# Mutating a helical minibinder against an importin N-terminal domain-containing protein

The starting design was a 64-residue minibinder with two helices, and it could not be placed reliably on its target, an importin N-terminal domain-containing protein.

Starting design: MLSPEERERRRREYEYIADYLEQIVKSLERIIAAAASEEERAEITAFRTSTHRLAVRLKRERLQ

Target: MCAAWYMVHKIIGFAPSLLQVVMTASLDMPVRQAGAIYLKNLVVQFWQEKEPPPQTQPQPQPLPFHIHEQDRAMVRDALVDAMVHAPELIRVQLSSCLGCVLKYDFPGRWTGAVDKVSIYLQSPESAGWAGALLALYTLVKNYE

Predicted structure:
């Protein structure tokens, strides 16, 4: 039960695939929202690489799980675009996810967040501005 | 505590981000001019101020 849950999180591609499901407009909104909450919880729990417990004991311990770097890169690449194109209800959950990713990866591992926000705000297409502004707010809030 | 190489890398990253934030400030000024309501205009104006303040802070902190 718990072990099976733990193994699903280890599958390469899981987090990016979950984001793709969240962004699939043909799915019912409750399903998309549940996926967005699940993705947010997954990111909050496993995004940061955790140190092993201090070795005051000689017995080795298993390393804590964290989301694979390949998956983290794919999520980073898609997250601002998802913020822009998501309906408001989904966007709120994605903004929590974005806040966590920015906390740990911005700017050192992810300078491209600012680039994408800038591109969307430069566009005359006002439909994308609300999502891009929320992404900008999330970024600025981390530095308050 | 940072090595000289890490400090220089951080400086370049902060400069890069600050330059983009300044470009975002210009975009926000255009969006403010296009805003449909006074409430929206006021909210985006506050946002522009916060974004500019962050850009200034990143440029200052890159010297540390």
């Amino acid at each position: 039960m718990c072990a099976a849950w733990y193994m699903v999180h280890k599958i390469i591609g899981f987090a990016p695939s979950l984001l793709q499901v969240v962004m699939t407009a043909s799915l019912d909104m409750p399903v998309r929202q549940a996926g967005a909450i699940y993705l947010k919880n997954l990111v909050v729990q496993f995004w940061q690489e955790k140190e092993p417990p201090p070795q005051t004991q000689p017995q080795p311990q298993p390393l804590p799980f964290h989301i694979h770097e390949q998956d983290r890169a794919m999520v980073r690449d898609a997250l601002v675009d998802a913020m822009v194109h998501a309906p408001e209800l989904i966007r709120v959950q994605l903004s929590s996810c974005l806040g966590c990713v920015l906390k740990y990866d911005f700017p050192g591992r992810w300078t491209g967040a600012v680039d994408k926000v800038s591109i969307y705000l430069q566009s005359p297409e006002s439909a994308g501005w609300a999502g891009a502004l929320l992404a900008l707010y999330t970024l600025v809030k981390n530095y308050e | 505590m940072l090595s000289p190489e890490e400090r220089e890398r951080r400086r370049r990253e902060y400069e890069y981000i600050a330059d983009y934030l300044e470009q975002i400030v210009k975009s926000l000024e255009r969006i403010i001019a296009a805003a449909a309501s006074e409430e929206e205009r006021a909210e985006i104006t506050a946002f522009r101020t916060s974004t500019h303040r962050l850009a200034v802070r990143l440029k200052r902190e890159r010297l540390q």

All structures were computed, and each mutation's effect was inferred from the predicted interface rather than measured. Every mutation was made in the binder, on the best design so far; residues numbered above 100 belong to the target.

## Design 1: Y20L

Y20, in the first helix, became leucine; without a reliable starting pose, the tyrosine had no assignable partners. Predicted affinity stayed about level, and the mutation was not kept. L20 lay against target V114 and D115, but this nonpolar contact brought no evident advantage.

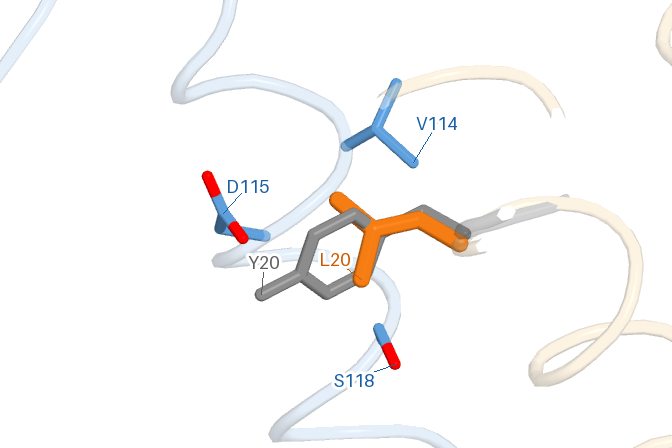
Y20L beside target V114, D115 and S118, with the old side chain gray, the new one orange and target residues blue. These views use one predicted model apiece and draw its polar contacts as dashes; the text goes by what most predictions agree on, which may be fewer bonds.

## Design 2: Y14H

Histidine replaced Y14, another first-helix tyrosine with undefined contacts. Predicted affinity rose, making this the best design so far. The binder now had a defined pose, although H14 only grazed target P107. A smaller ring may have been easier to accommodate, but so faint a contact did not explain the gain.

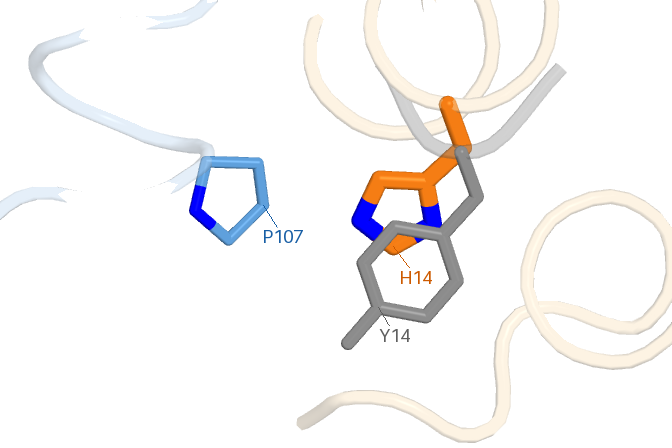
Y14H shown with target P107.

## Design 3: Y16E

Y16, which rested on target T111 and D115 and hydrogen-bonded to the latter, was changed to glutamate. Predicted affinity fell sharply, so tyrosine stayed. The mutant could no longer be placed with confidence, probably because it had lost the ring's packing and brought a negative charge toward acidic D115.

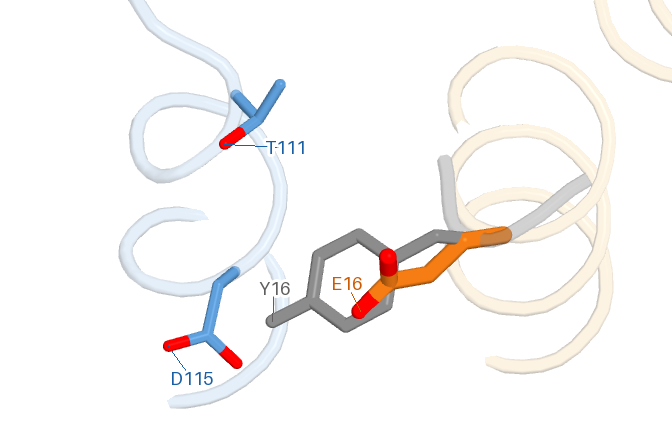
Y16E with target T111 and D115.

## Design 4: Y20K

Lysine was put in place of Y20, which by now lay across target V114, D115 and S118. This was a far better predicted binder and became the best design so far.

K20 kept the V114 contact and formed a salt bridge with D115. Binder E13 left target T111, and binder Q23 lost its hydrogen bond to Q122. Lysine likely suited the site because its carbon chain could cover valine while its amine paired with aspartate, which neither tyrosine nor leucine could match with a charge.

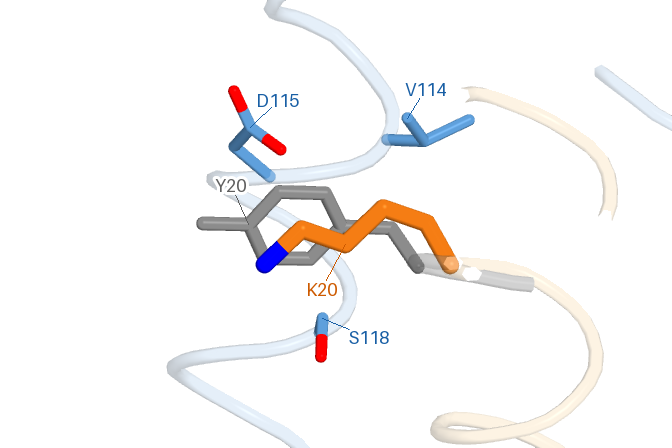
Y20K with target V114, D115 and S118.

## Design 5: I31L

I31, late in the first helix and in contact with target L121 and W129, became leucine. Predicted affinity decreased, and I31 was retained. L31 reached only W129, while binder I17 lost T111 and binder I44 lost L133. The two side chains are isomers, so the position of the branch apparently mattered to the fit.

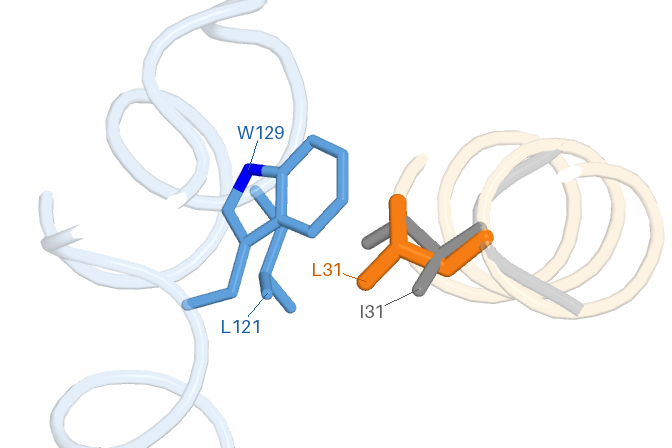
I31L with target L121 and W129.

## Design 6: I24F

Phenylalanine replaced I24, which sat mid-helix against target S118 and L136. The result was a much poorer predicted binder and was discarded.

F24 added contacts with target V114, V117 and L121; binder F47 gained L136 and V140, and R57 gained Y143. However, binder L28, I31 and I44 came away from L136, L121 and L133, respectively. The bulky ring may have made room for itself at the expense of the neighboring hydrophobic packing.

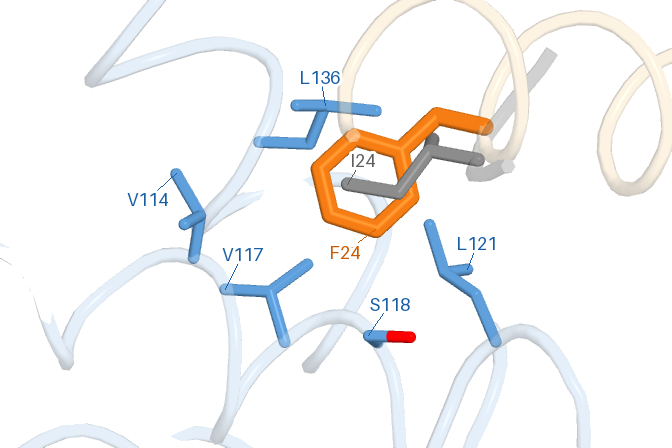
I24F among target V114, V117, S118, L121 and L136.

## Design 7: R30I

R30, a first-helix arginine hydrogen-bonded to the target backbone at L121 and Q122, was mutated to isoleucine. Predicted affinity fell, and arginine was kept. I30 found no lasting partner, though binder A34 gained a contact with W129. The likely cost was the hydrogen bonding, which a hydrocarbon side chain cannot supply.

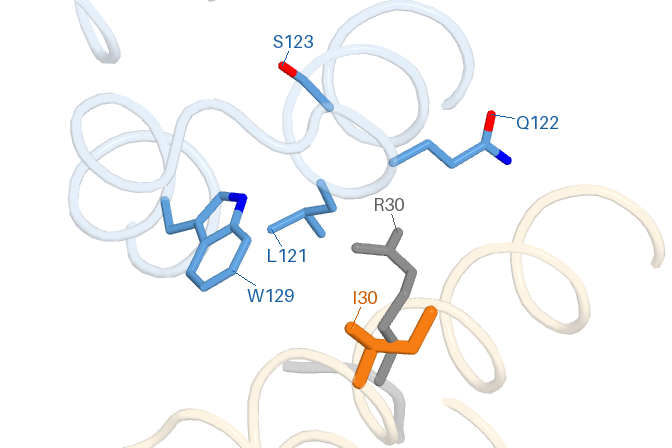
R30I with target L121, Q122, S123 and W129.

## Design 8: L28R

L28, which leaned on target L136 from the first helix, became arginine. A large decrease in predicted affinity followed, and the mutation was dropped. No dependable pose remained, plausibly because a long, charged side chain was costly to bury against this nonpolar patch.

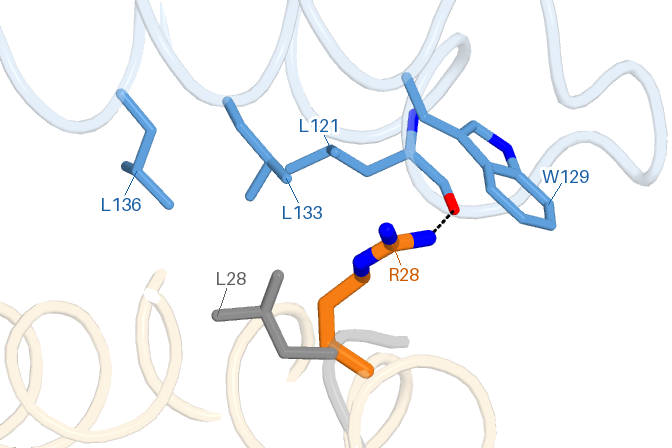
L28R with target L121, W129, L133 and L136.

## Design 9: L28I

The same leucine, still against target L136, was next changed to isoleucine. Predicted affinity hardly moved, so L28 remained. I28 touched L133 instead, suggesting that one hydrophobic contact could stand in for another here.

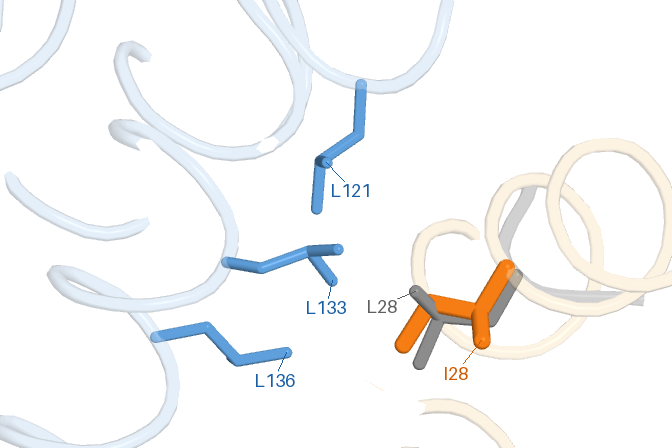
L28I with target L121, L133 and L136.

## Design 10: L63D

Aspartate replaced L63, which lay at the end of the second helix without any persistent target contact. Predicted affinity increased, and L63D joined Y14H and Y20K in the best design so far. D63 had no regular partner either, so contacts did not account for the gain. Exchanging a possibly exposed hydrophobic group for a charged one may have helped indirectly.

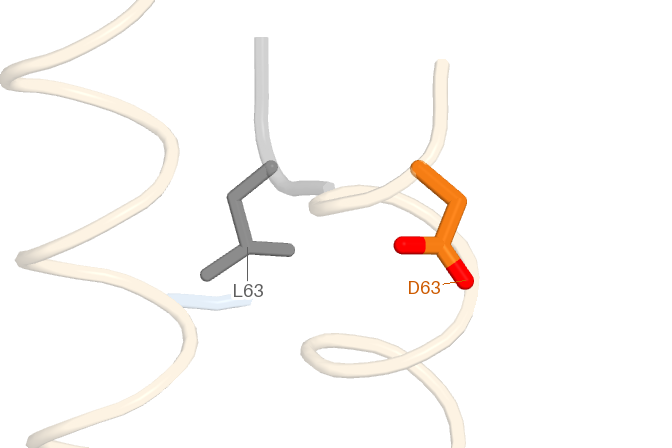
L63D, with the old binder overlaid on the new pose and no target residue near enough to draw.

## Design 11: R9K and I17V

Two first-helix residues changed together: R9, which made no consistent target contact, became lysine, and I17, which touched target F106 and P107, became valine. The pair gave a poorer predicted binder and was not carried forward.

K9 brushed G108, while V17 met F106, T111 and V114 but not P107. Binder E13 gained G108 and T111, and binder I24 gained V117. The added contacts evidently did not mean a better fit, though this design alone could not show which mutation was responsible.

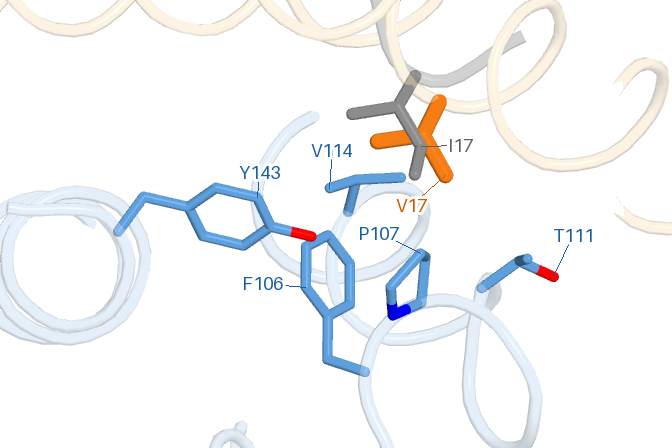
I17V, made alongside R9K, with target F106, P107, T111, V114 and Y143.

## Design 12: E13D

E13, which only skimmed target P107 and G108, was shortened to aspartate. Predicted affinity decreased, leaving glutamate in place. D13 settled against T111, and binder R30 regained backbone hydrogen bonds to L121 and Q122 that had lapsed in the best design so far. These contacts did not explain the loss; aspartate's weaker preference for helices may have contributed.

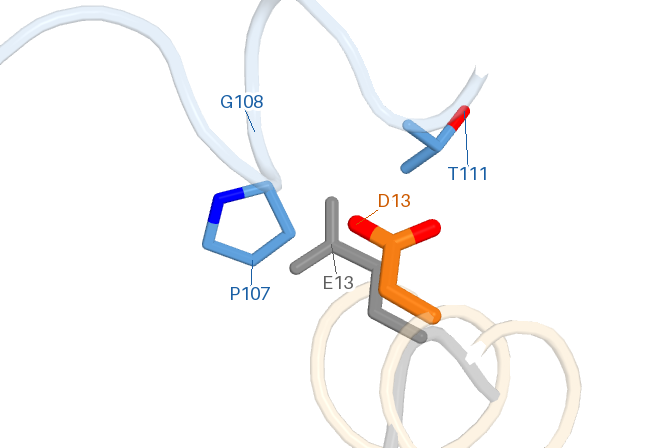
E13D with target P107, G108 and T111.

## Design 13: I17V

I17, against target F106 and P107, was now changed to valine on its own. Predicted affinity fell, and isoleucine stayed. V17 again traded P107 for T111 and V114 while keeping F106. Binder I24 gained V117, and R30 bonded to the backbone of L121 and Q122. Valine, one carbon smaller, probably filled this site less well, which could also account for design 11.

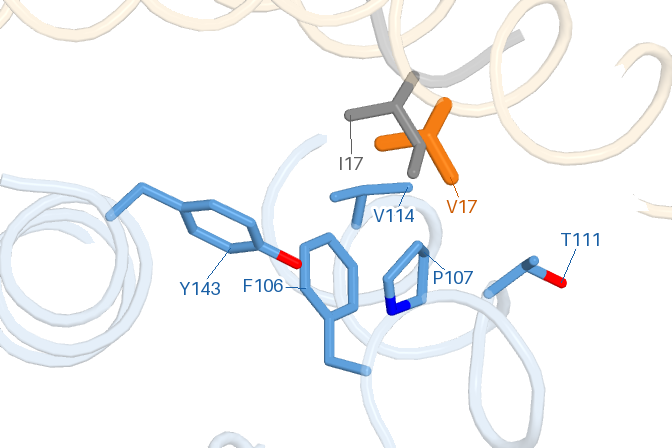
I17V alone, with target F106, P107, T111, V114 and Y143.

## Design 14: K26P and T49N

K26 in the first helix became proline, and T49 in the second became asparagine; neither had engaged the target consistently. Predicted affinity was essentially unchanged, and neither mutation was adopted. The new residues also stayed off the interface, perhaps explaining the tolerance, although proline usually destabilizes the middle of a helix.

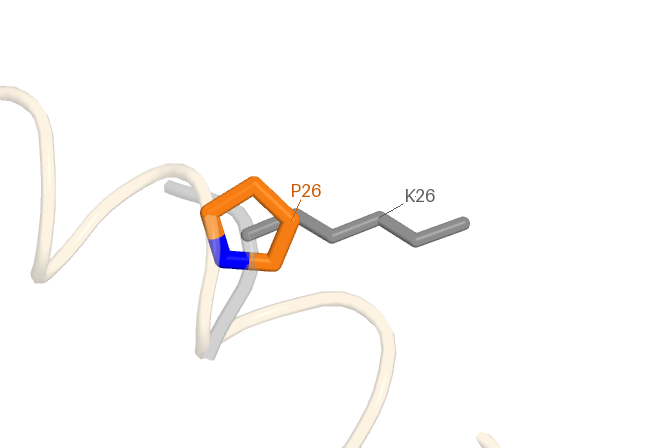
K26P, with no target residue close enough to show.

## Design 15: K20Y and R57L

K20, which touched target V114 and paired with D115, reverted to tyrosine, while second-helix R57, hydrogen-bonded to the backbone of target Y143, became leucine. Predicted affinity fell steeply, and both mutations were rejected.

The binder's placement became uncertain. Design 4 suggested that losing the lysine was costly, but R57L also removed a hydrogen-bond donor, and its share could not be separated.

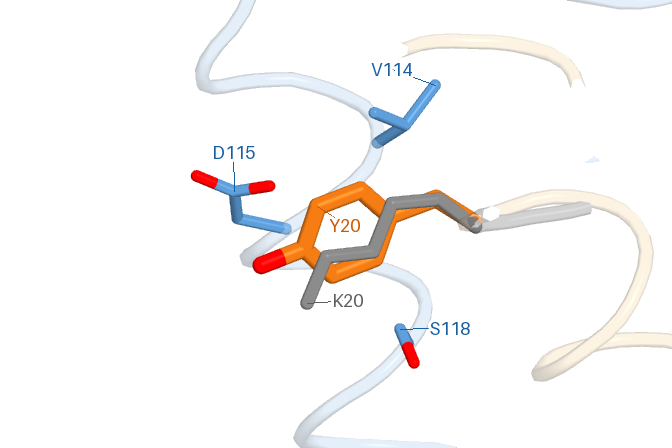
K20Y with target V114, D115 and S118.

## Design 16: L54A

L54, lying on target V140 and Y143 from the second helix, was trimmed to alanine. This was about as good a predicted binder as before, and leucine was kept. A54 still reached both partners. Binder R30 gained backbone hydrogen bonds to L121 and Q122, and binder R57 to E144. Either leucine's bulk was dispensable or these bonds compensated for it.

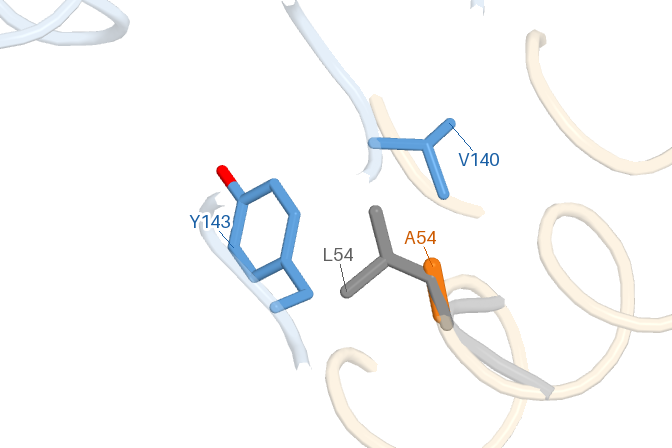
L54A with target V140 and Y143.

## Design 17: R9K and F47I

R9, without a regular target partner, became lysine, and second-helix F47, against target L133 and Y137, became isoleucine. Predicted affinity rose, and both mutations were kept.

K9 lightly touched G108, while I47 held Y137 and exchanged L133 for L136. Binder E13 gained T111, which Y16 lost, and binder S50 gained V140. The smaller I47 may have let the second helix seat more closely, but neither mutation was tested alone, so the gain belonged to the pair.

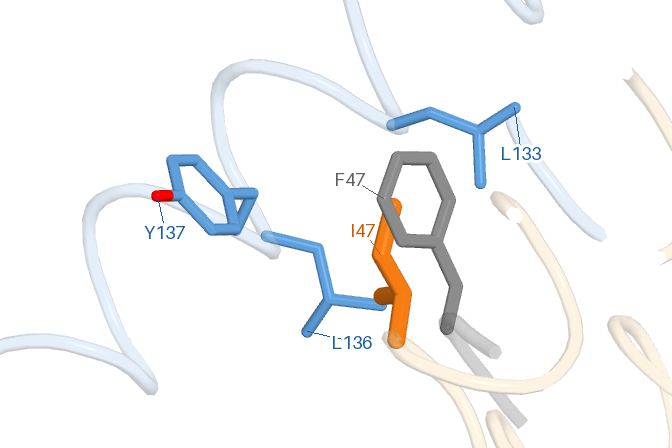
F47I with target L133, L136 and Y137.

## The final design

Design 17 was the best overall, carrying R9K, Y14H, Y20K, F47I and L63D. It was a far better predicted binder than the start, with a confidently modelled interface.

Final design: MLSPEEREKRRREHEYIADKLEQIVKSLERIIAAAASEEERAEITAIRTSTHRLAVRLKRERDQ

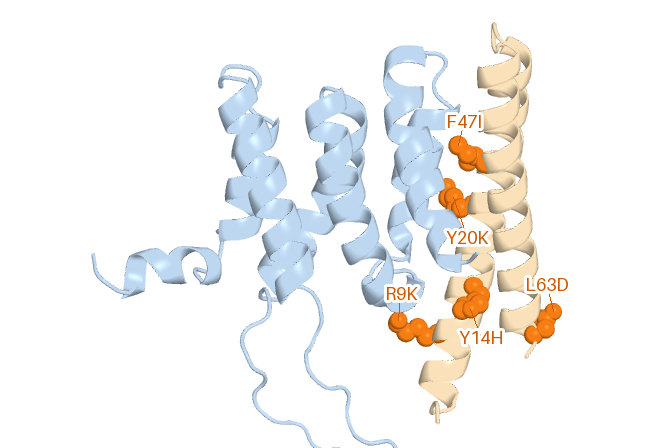
The whole final complex, with the target pale blue, the binder pale orange and side chains that differ from the start as orange spheres.

## What the predictions favored for this target

The predictions favored medium-sized aliphatic side chains along the target's largely helical, hydrophobic face. From the binder's first helix, I17 covered target F106, P107, T111 and V114; I24 met S118 and L136; L28 met L136; and I31 met L121 and W129. Isoleucine was preferred to the alternative tried at each of 17, 24 and 31, whereas 28 accepted leucine or isoleucine. From the second helix, I44, I47, S50 and L54 covered target L133, L136, Y137, V140 and Y143, with alanine also tolerated at 54.

Around that core, the favored residues offered polar partners. Near target D115, these were a hydrogen-bonding tyrosine at binder position 16 and lysine at 20, although the final model showed K20 against V114 without its earlier salt bridge. Binder R30 and R57 reached the target backbone at Q122 and Y143, and R53, never mutated, paired with E144. Binder H14 and D63 were also favored, for reasons the contacts left unclear.

The predictions argued most strongly against glutamate at 16, arginine at 28, a bulky ring at 24, and losing K20 and R57 together. They also disfavored shortening E13 or I17, moving the branch of I31, and making position 30 hydrophobic.